# Side-chain changes in a minibinder against an alginate lyase 2 domain-containing protein

The target is an alginate lyase 2 domain-containing protein from Actinomycetes.

Target sequence: MRRRTLLGGAAATGLGLTGWGLTAAPAEAAPIGSGWTEIDPGYTVHQPPDRTRHEYNSSTGEHHFWLYDTDPSTFPGQDSGPRSELRFKNDYTSGQAQFECDMRVKSSAYNVCVMQVFGAETQATAFMALAMNNSLNNYGKADQEIYSPIYDTYLRLNVVHDTTTRSVHVFVNREFRVTFKDHGPGTHYFKCGLYGRDGMSARSDNYIKNIHVYRK

Starting binder sequence: MTTAEQTIRMKRQGFSLAEVIEILGEFAGALTPADIAYITAVYRAADGNDDDDNDDDLLDDWR

Backbone model:
């Protein structure tokens, strides 16, 4: 190739087209709607005292969360179930926020929360997606189904929280599913992973990758 | 989930008709006048905001 005037750069990328551009392309970050700014807020891991219940695999980009129903409460002195969650440092009191990920819940999971919008006026949370019976349901309520089937396959989850309309819009595989009211003003943030509720399965596993957090 | 089911659930959540139309038009696809008439009829026939406030979580400031 003596000259590169005809796109020699593109043709000269040799293994480039079989390298970075052709290796396992990640699922594209694609927030629902326009005007979003992506942030990298960081997170802390909430897990039971003296337990390891989370790991990150840098080869696959997967976060792995697991719990046993015999695990102690993550917060001593609380009458609440165990957690294995990323607590994102995206605290907000106004505007809009969006959570995006790929999520794969294992079929043994029952009555565990896999994603939440924390913060409300008179209760702890604005939104809790629970996994049970191959379905995601808001607070595990049968008449508040988000999506089915969920077990053993990756789905794309997008959750948009709008504090001005007090709404939580939920999308699965980029398709609108349902809108819920939030539970009033407060300091809000996102969590994802596993939070065991009363009657949780003996063992639960959740895999999450391609996490994106947005604000506007 | 159908447009009718979404409309009924949003009314039970306490959304106004105007809010239902705005949300569905933004996220579920462009609404024709016929769609709006349908949503309006469903909304007016449905039971109002009452019981499925999903606040059965314990108030827990430790999360």
């Amino acid at each position: 190739m003596r000259r590169r005037t005809l796109l020699g750069g593109a043709a000269a990328t040799g293994l480039g087209l079989t390298g970075w551009g052709l290796t396992a392309a990640p699922a594209e970050a694609a927030p629902i709607g326009s005007g979003w700014t992506e942030i990298d807020p960081g997170y802390t891991v909430h897990q039971p005292p003296d337990r390891t219940r989370h790991e990150y695999n840098s080869s696959t980009g997967e976060h792995h969360f697991w719990l046993y129903d015999t695990d102690p409460s993550t917060f001593p002195g609380q009458d609440s179930g165990p957690r294995s969650e990323l607590r994102f440092k995206n605290d907000y009191t106004s505007g809009q926020a969006q959570f995006e990920c790929d999520m794969r819940v294992k079929s043994s999971a029952y009555n565990v929360c896999v994603m939440q919008v924390f913060g409300a006026e008179t209760q702890a949370t604005a939104f809790m997606a629970l996994a049970m019976n191959n379905s995601l349901n808001n607070y595990g309520k049968a008449d508040q189904e988000i999506y089915s089937p969920i077990y053993d396959t990756y789905l794309r989850l997008n959750v948009v929280h709008d504090t001005t309309t007090r709404s939580v819009h939920v999308f699965v595989n980029r398709e609108f599913r349902v809108t819920f009211k939030d539970h009033g003003p407060g300091t809000h943030y996102f969590k994802c992973g596993l939070y065991g509720r009363d009657g949780m399965s003996a063992r639960s596993d959740n895999y999450i990758k391609n996490i994106h957090v947005y604000r506007k | 989930m159908t447009t009718a089911e979404q409309t009924i659930r949003m009314k039970r959540q306490g959304f106004s008709l105007a809010e239902v139309i705005e949300i569905l038009g933004e996220f579920a696809g462009a609404l024709t006048p016929a769609d709006i008439a349908y949503i309006t009829a469903v909304y007016r026939a449905a039971d109002g905001n009452d019981d499925d406030d999903n606040d059965d979580d314990l108030l827990d400031d430790w999360r």

All structures and binding effects described here are predicted by computer, not measured in a laboratory.

## The acidic tail and helix 2

Swapped into the starting binder, which is the first baseline, the Asn54→Asp change leaves predicted binding about the same. Asn54, in the binder's acidic C-terminal tail, only brushes target Gln123, Tyr139, Lys141 and His183. Aspartate grazes Gln123 alone, and binder Asp55 stops resting against that residue. The new charge finds no steady partner, and the change is not kept.

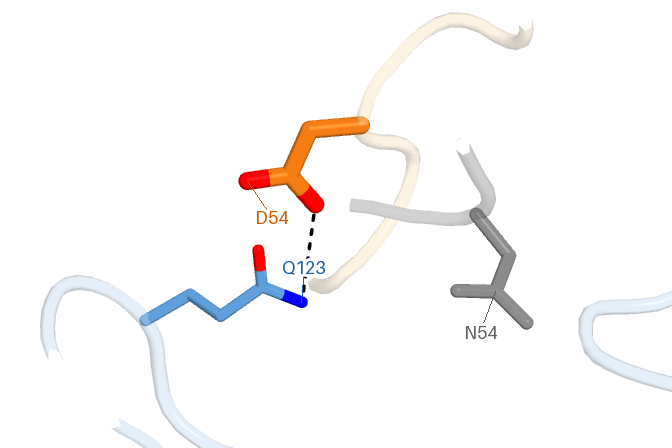
Asn54→Asp near target Gln123, with the old binder laid onto the new pose, the old side chain in gray, the new one in orange and the target in blue. Here and below, any dashes link polar atoms that lie close in one sampled model; only those that persist from model to model count as bonds in the text.

The Ile23→Leu mutant has far lower predicted affinity than the baseline. Ile23, on binder helix 2, nestles against His169 and Thr179 in the target's strands, whereas the mutant cannot be placed reliably on the target. Leucine is the same size and similarly hydrophobic but branches one carbon farther from the backbone, which suggests that this site is sensitive to shape. Ile23 stays.

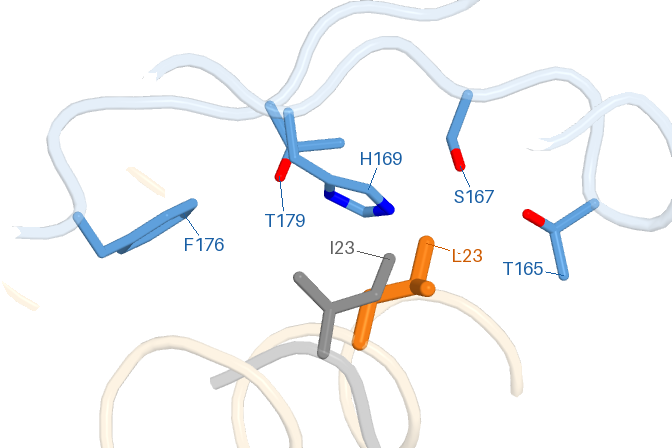
Ile23→Leu with target Thr165, Ser167, His169, Phe176 and Thr179.

With Arg63→Gly, predicted binding stays put. The binder's last residue loses the hydrogen bond from its backbone to target Tyr189, and glycine makes no lasting contact. Meanwhile binder Asp56 replaces Asp55 against target Gln123 and bonds to the backbone of target Ala124. The tail seems able to trade contacts at little cost, and the baseline is unchanged.

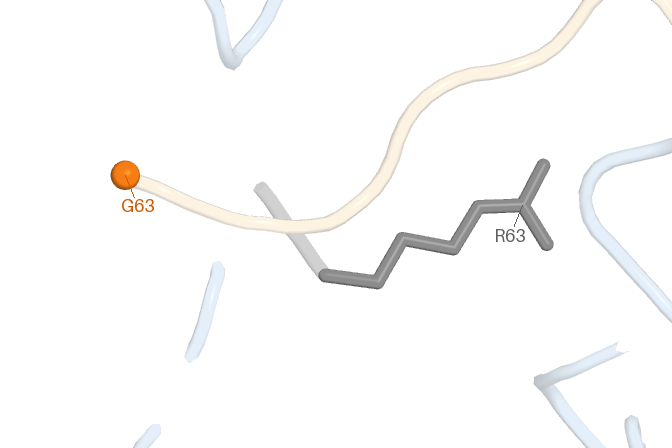
Arg63→Gly, with the old binder laid onto the new pose and no target residue close enough to draw.

For the binder carrying Leu59→Asp, modelled association is on par with the baseline. Leu59 only skims target Ala124, and aspartate adds equally faint contacts with target Gln78 and Arg83. Elsewhere, binder Asp61 gains a hydrogen bond to target Tyr189, while binder Ala28 leaves target Phe176. The leucine, which is retained, probably buries too little surface for its replacement to matter.

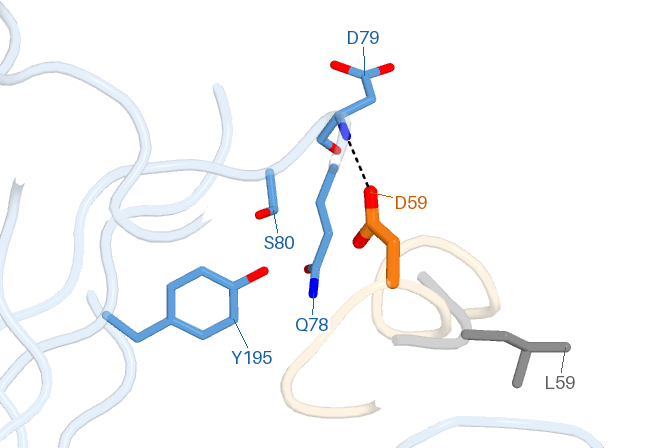
Leu59→Asp near target Gln78, Asp79, Ser80 and Tyr195, with the old binder overlaid on the new pose.

Introduced into the baseline, Phe27→Gln is predicted to impair binding severely. The Phe27 ring on helix 2 lies against target Ile32, His169, Phe171 and Phe176, a largely hydrophobic and aromatic patch. With glutamine, no dependable bound arrangement emerges. A flexible, polar amide is presumably a poor substitute for a broad nonpolar ring here, so Phe27 remains.

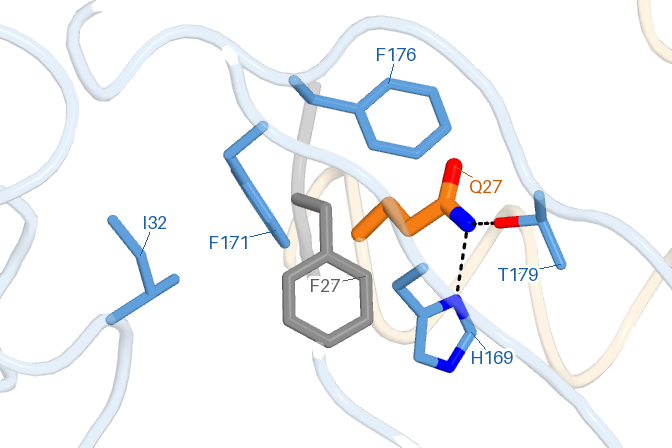
Phe27→Gln with target Ile32, His169, Phe171, Phe176 and Thr179.

The Arg63→Met mutant is similar to the baseline in computed affinity. Like glycine, methionine gives up the backbone hydrogen bond to target Tyr189. Binder Asp60 bonds to that tyrosine instead and leans on target Lys191, the backbone of binder Leu59 bonds to target Gln78, and binder Asp57 loses its salt bridge to target Arg197. Gains and losses appear to cancel, and the change is set aside.

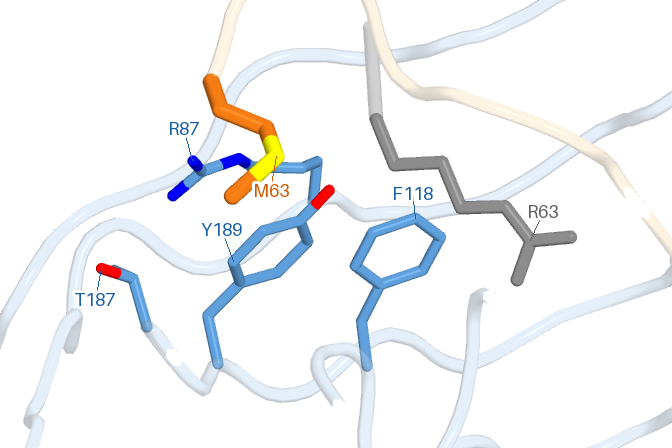
Arg63→Met near target Arg87, Phe118, Thr187 and Tyr189, with the old binder overlaid on the new pose.

After Leu59→Tyr, expected binding holds steady. A glancing contact with target Ala124 gives way to a hydrogen bond with target Gln78. That bond comes from the binder's backbone, so the aromatic ring itself seems to add little. The baseline keeps Leu59.

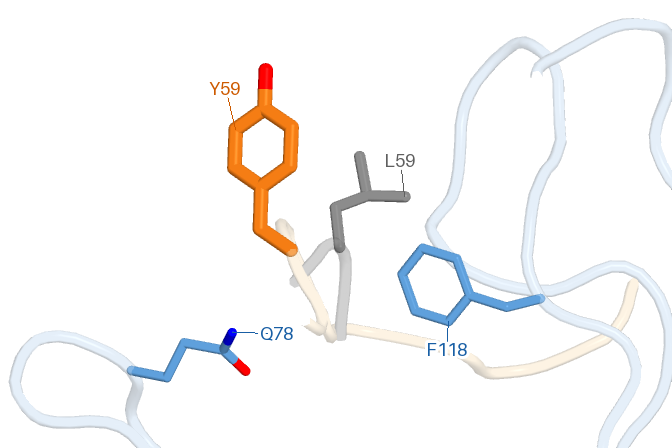
Leu59→Tyr near target Gln78 and Phe118, with the old binder overlaid on the new pose.

## Helix 1 and the target's strands

For the binder carrying Gln6→His, predicted association is favored over the baseline. Gln6, on helix 1, rests against target Phe176 and forms a hydrogen bond to the backbone of target Arg177. Histidine keeps only the Phe176 contact. Its flat ring may suit that aromatic neighbor well enough to outweigh the lost bond, although the contacts alone do not establish this. His6 becomes part of the baseline.

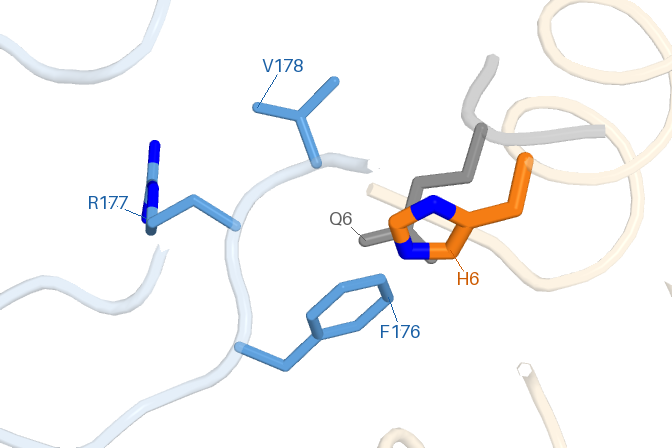
Gln6→His with target Phe176, Arg177 and Val178.

Placed in this new baseline, Met10→Phe sharply impairs modelled binding. Both side chains reach from helix 1 to target Thr179, but other contacts move. Binder Phe27 parts from target Ile32, binder Glu19 from target Lys181 and binder Asp55 from target Thr125, while the binder's Gln13, Asp55 and Asp56 make new contacts. A rigid ring may fit less well than pliable methionine and disturb the surrounding interface. Met10 is retained.

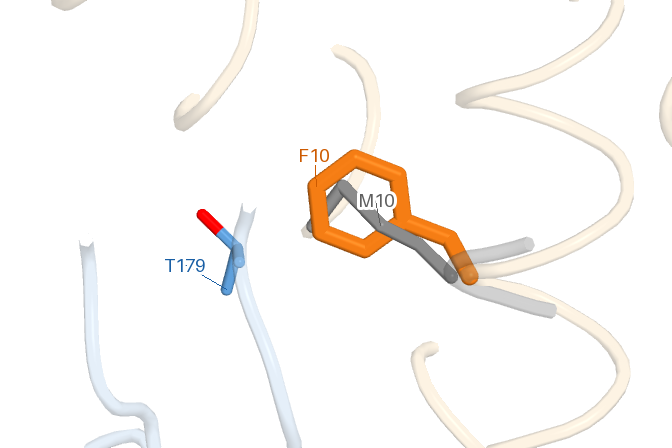
Met10→Phe beside target Thr179.

## Tail contacts and the face of helix 2

The Asp56→Ala mutant has about the same predicted affinity as the baseline. In the current pose, Asp56 forms a salt bridge with target Arg197, whereas alanine makes no persistent contact. Binder Asp55 also loses its hydrogen bond to target Thr125, and binder Asp57 lets go of target Arg83 and Tyr195. These mostly polar contacts may be worth little because water competes for them. The change is not carried forward.

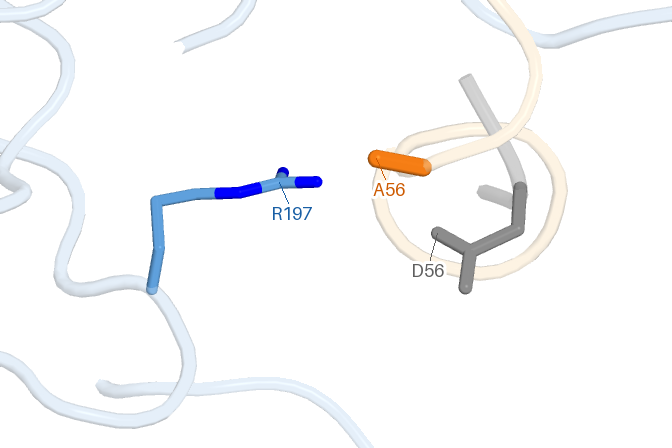
Asp56→Ala near target Arg197, with the old binder overlaid on the new pose.

With Ile23→Trp, computed binding goes down steeply. Isoleucine's fit against target His169 and Thr179 gives way to a complex that cannot be modelled with confidence. The indole is probably too bulky for the space. Together with the leucine mutant, this suggests that hydrophobicity is not enough without a matching shape, and Ile23 stays.

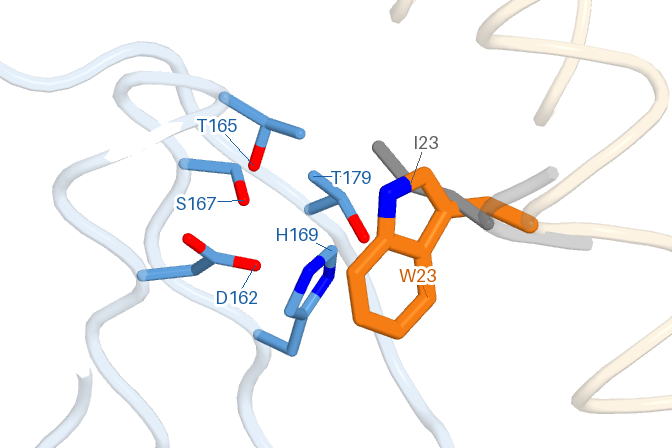
Ile23→Trp with target Asp162, Thr165, Ser167, His169 and Thr179.

For the binder carrying Trp62→Tyr, association is expected to match the baseline. Near the tip of the tail, tryptophan lightly brushes target Arg87 and Tyr189, while tyrosine brushes target Phe75 and Gln78 instead. Neither ring settles firmly onto the target, which may be why the exchange matters so little. Trp62 is kept.

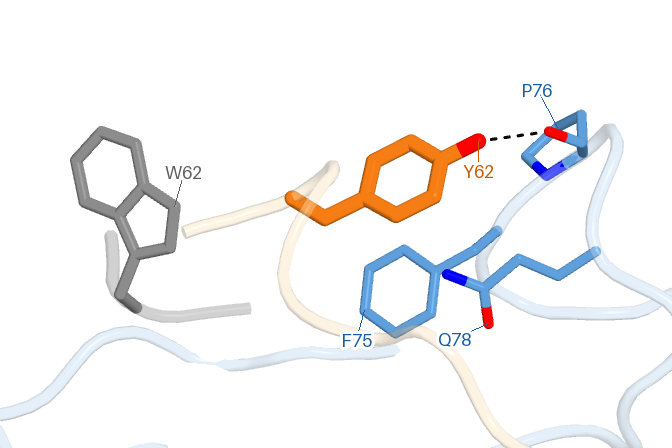
Trp62→Tyr near target Phe75, Pro76 and Gln78, with the old binder overlaid on the new pose.

Swapped into the baseline, Glu19→Asp boosts predicted binding. Glu19, on helix 2, forms a salt bridge with target Lys181, which the shorter aspartate gives up for a faint contact with target Thr165. Nearby, binder Gln13 gains a hydrogen bond to the backbone of target Thr179. In the tail, Asp53 and Asn54 engage target Lys141 and Tyr139, while Asp55 releases target Thr125 and Tyr139. The benefit may be indirect, with a shorter acid letting its neighbors settle better. Asp19 joins His6 in the baseline.

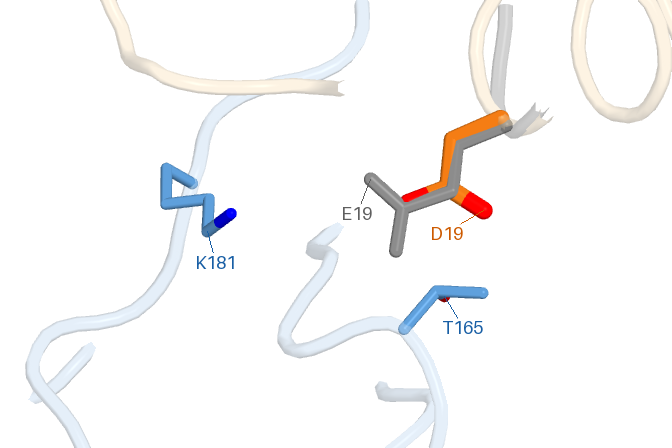
Glu19→Asp with target Thr165 and Lys181.

The Phe27→Leu mutant falls far below this baseline in modelled affinity. Phenylalanine spans target His169, Phe171 and Phe176, but leucine reaches only Phe176. The binder shifts on the target, its Ala28 loses contact with Phe176, and its tail rearranges. Since both glutamine and leucine fare badly, the patch seems to need the breadth of an aromatic ring. Phe27 remains.

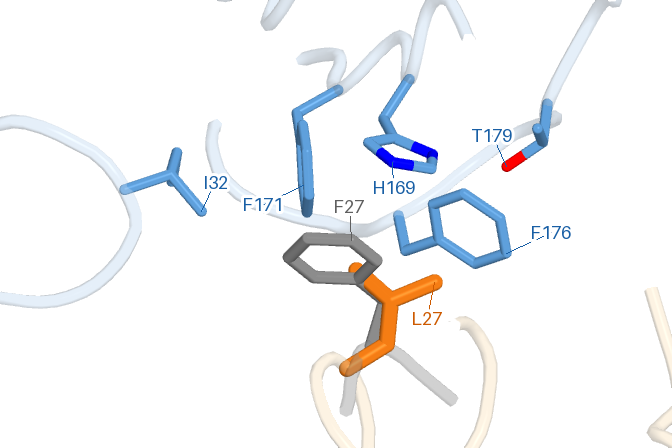
Phe27→Leu with target Ile32, His169, Phe171, Phe176 and Thr179.

When Asn54→Asp is made in the current baseline, predicted binding stays level. Asn54 now lies against target Tyr139 and forms a hydrogen bond to target His183. Aspartate preserves both contacts, also rests against His183 and adds a salt bridge to target Lys141. The cost of stripping water from a charged group may offset the attraction, and the change is again left out.

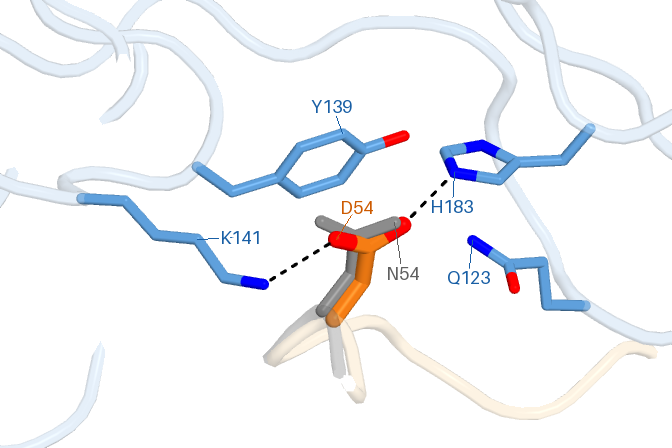
Asn54→Asp with target Gln123, Tyr139, Lys141 and His183.

## Helix 1 and the loops flanking helix 2

For the binder carrying Arg9→Trp, computed association is disfavored relative to the baseline. Arg9, on helix 1, forms a hydrogen bond to the backbone of target Asp143. Tryptophan instead lies across target Gln144, Val178 and Phe180 and bonds to the backbone of target Thr179. The backbone of binder Arg63 also reaches target Arg87, but binder Gln13 loses its contact with Phe180 and its bonds to the target backbone at Thr179 and Lys181. The large ring apparently displaces a more useful neighbor, so Arg9 stays.

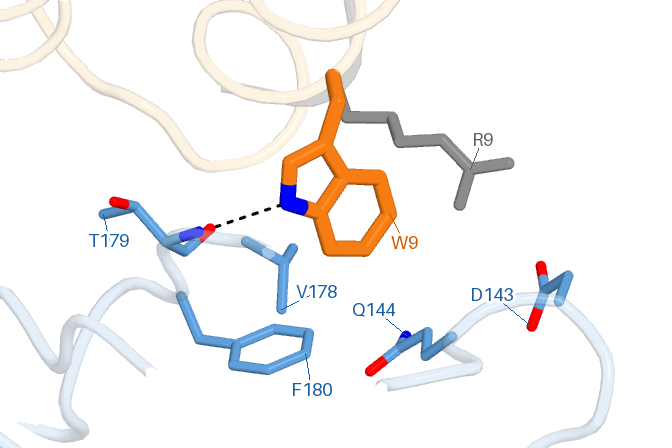
Arg9→Trp with target Asp143, Gln144, Val178, Thr179 and Phe180.

Introduced into the baseline, Leu31→Asp is predicted to strengthen binding. Position 31 lies in the loop after helix 2, where neither side chain makes sustained contact with the target. On the helix itself, Asp19 now rests against target Thr165 and Leu24 against target Phe176. The altered loop may help seat helix 2, though no direct contact explains the gain. Asp31 is carried forward.

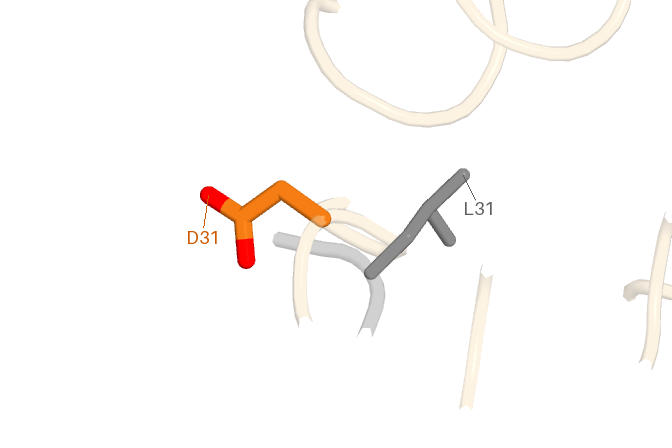
Leu31→Asp, with no target residue close enough to draw.

The Phe15→Val mutant has much lower expected affinity than the updated baseline. From the loop between helices 1 and 2, Phe15 covers target Ser167, Thr179, Phe180 and Lys181. With valine, the binder has no convincing position on the target. The small, branched side chain probably cannot cover the same surface, and Phe15 is retained.

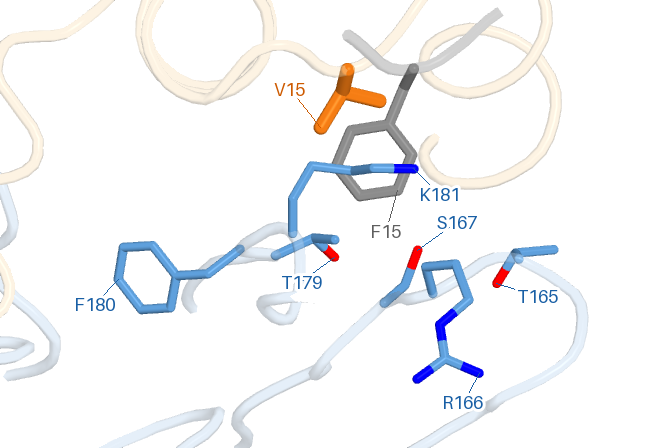
Phe15→Val with target Thr165, Arg166, Ser167, Thr179, Phe180 and Lys181.

## The interface as a whole

The best design of the series combines Gln6→His, Glu19→Asp and Leu31→Asp. It is predicted to bind far better than the starting binder, and its interface is modelled with confidence.

Final binder sequence: MTTAEHTIRMKRQGFSLADVIEILGEFAGADTPADIAYITAVYRAADGNDDDDNDDDLLDDWR

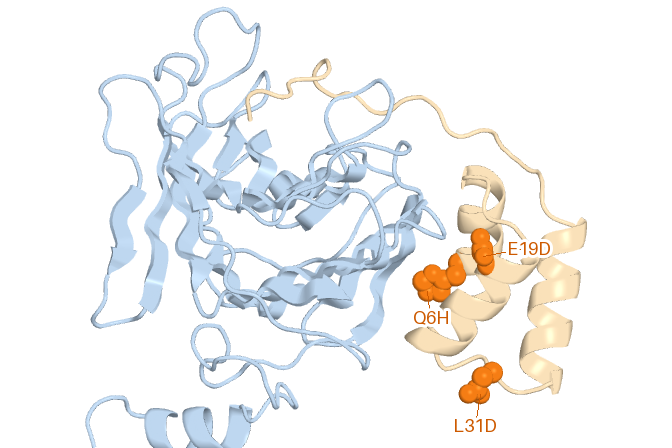
The whole final complex, with the target in pale blue, the binder in pale orange and the side chains that differ from the start as orange spheres.

The predictions favor a binder that covers the target's strands with closely fitted hydrophobic side chains. Binder position 27 calls for an aromatic ring against target Ile32, His169, Phe171 and Phe176, and position 15 for another over target Ser167 and Thr179 to Lys181. Around target Thr179, the preference is for β-branched isoleucine at binder position 23 and flexible methionine at 10. Every replacement tried at these positions carries a large predicted penalty, whether it is smaller, bulkier, more polar or merely branched differently.

Around this core, the predictions favor histidine at binder position 6, beside target Phe176, and aspartate at binder positions 19 and 31, where the benefits seem indirect. They also favor arginine over tryptophan at position 9, apparently because it leaves binder Gln13 free to bond with the target backbone.

The acidic tail makes many modelled contacts, but they rearrange readily, and none of the changes at positions 54, 56, 59, 62 and 63 appreciably moves predicted binding. An added salt bridge or hydrogen bond is therefore a poor guide by itself. The predictions favor preserving the shape of the hydrophobic core, avoiding extra bulk beside it and adjusting the residues around its edge.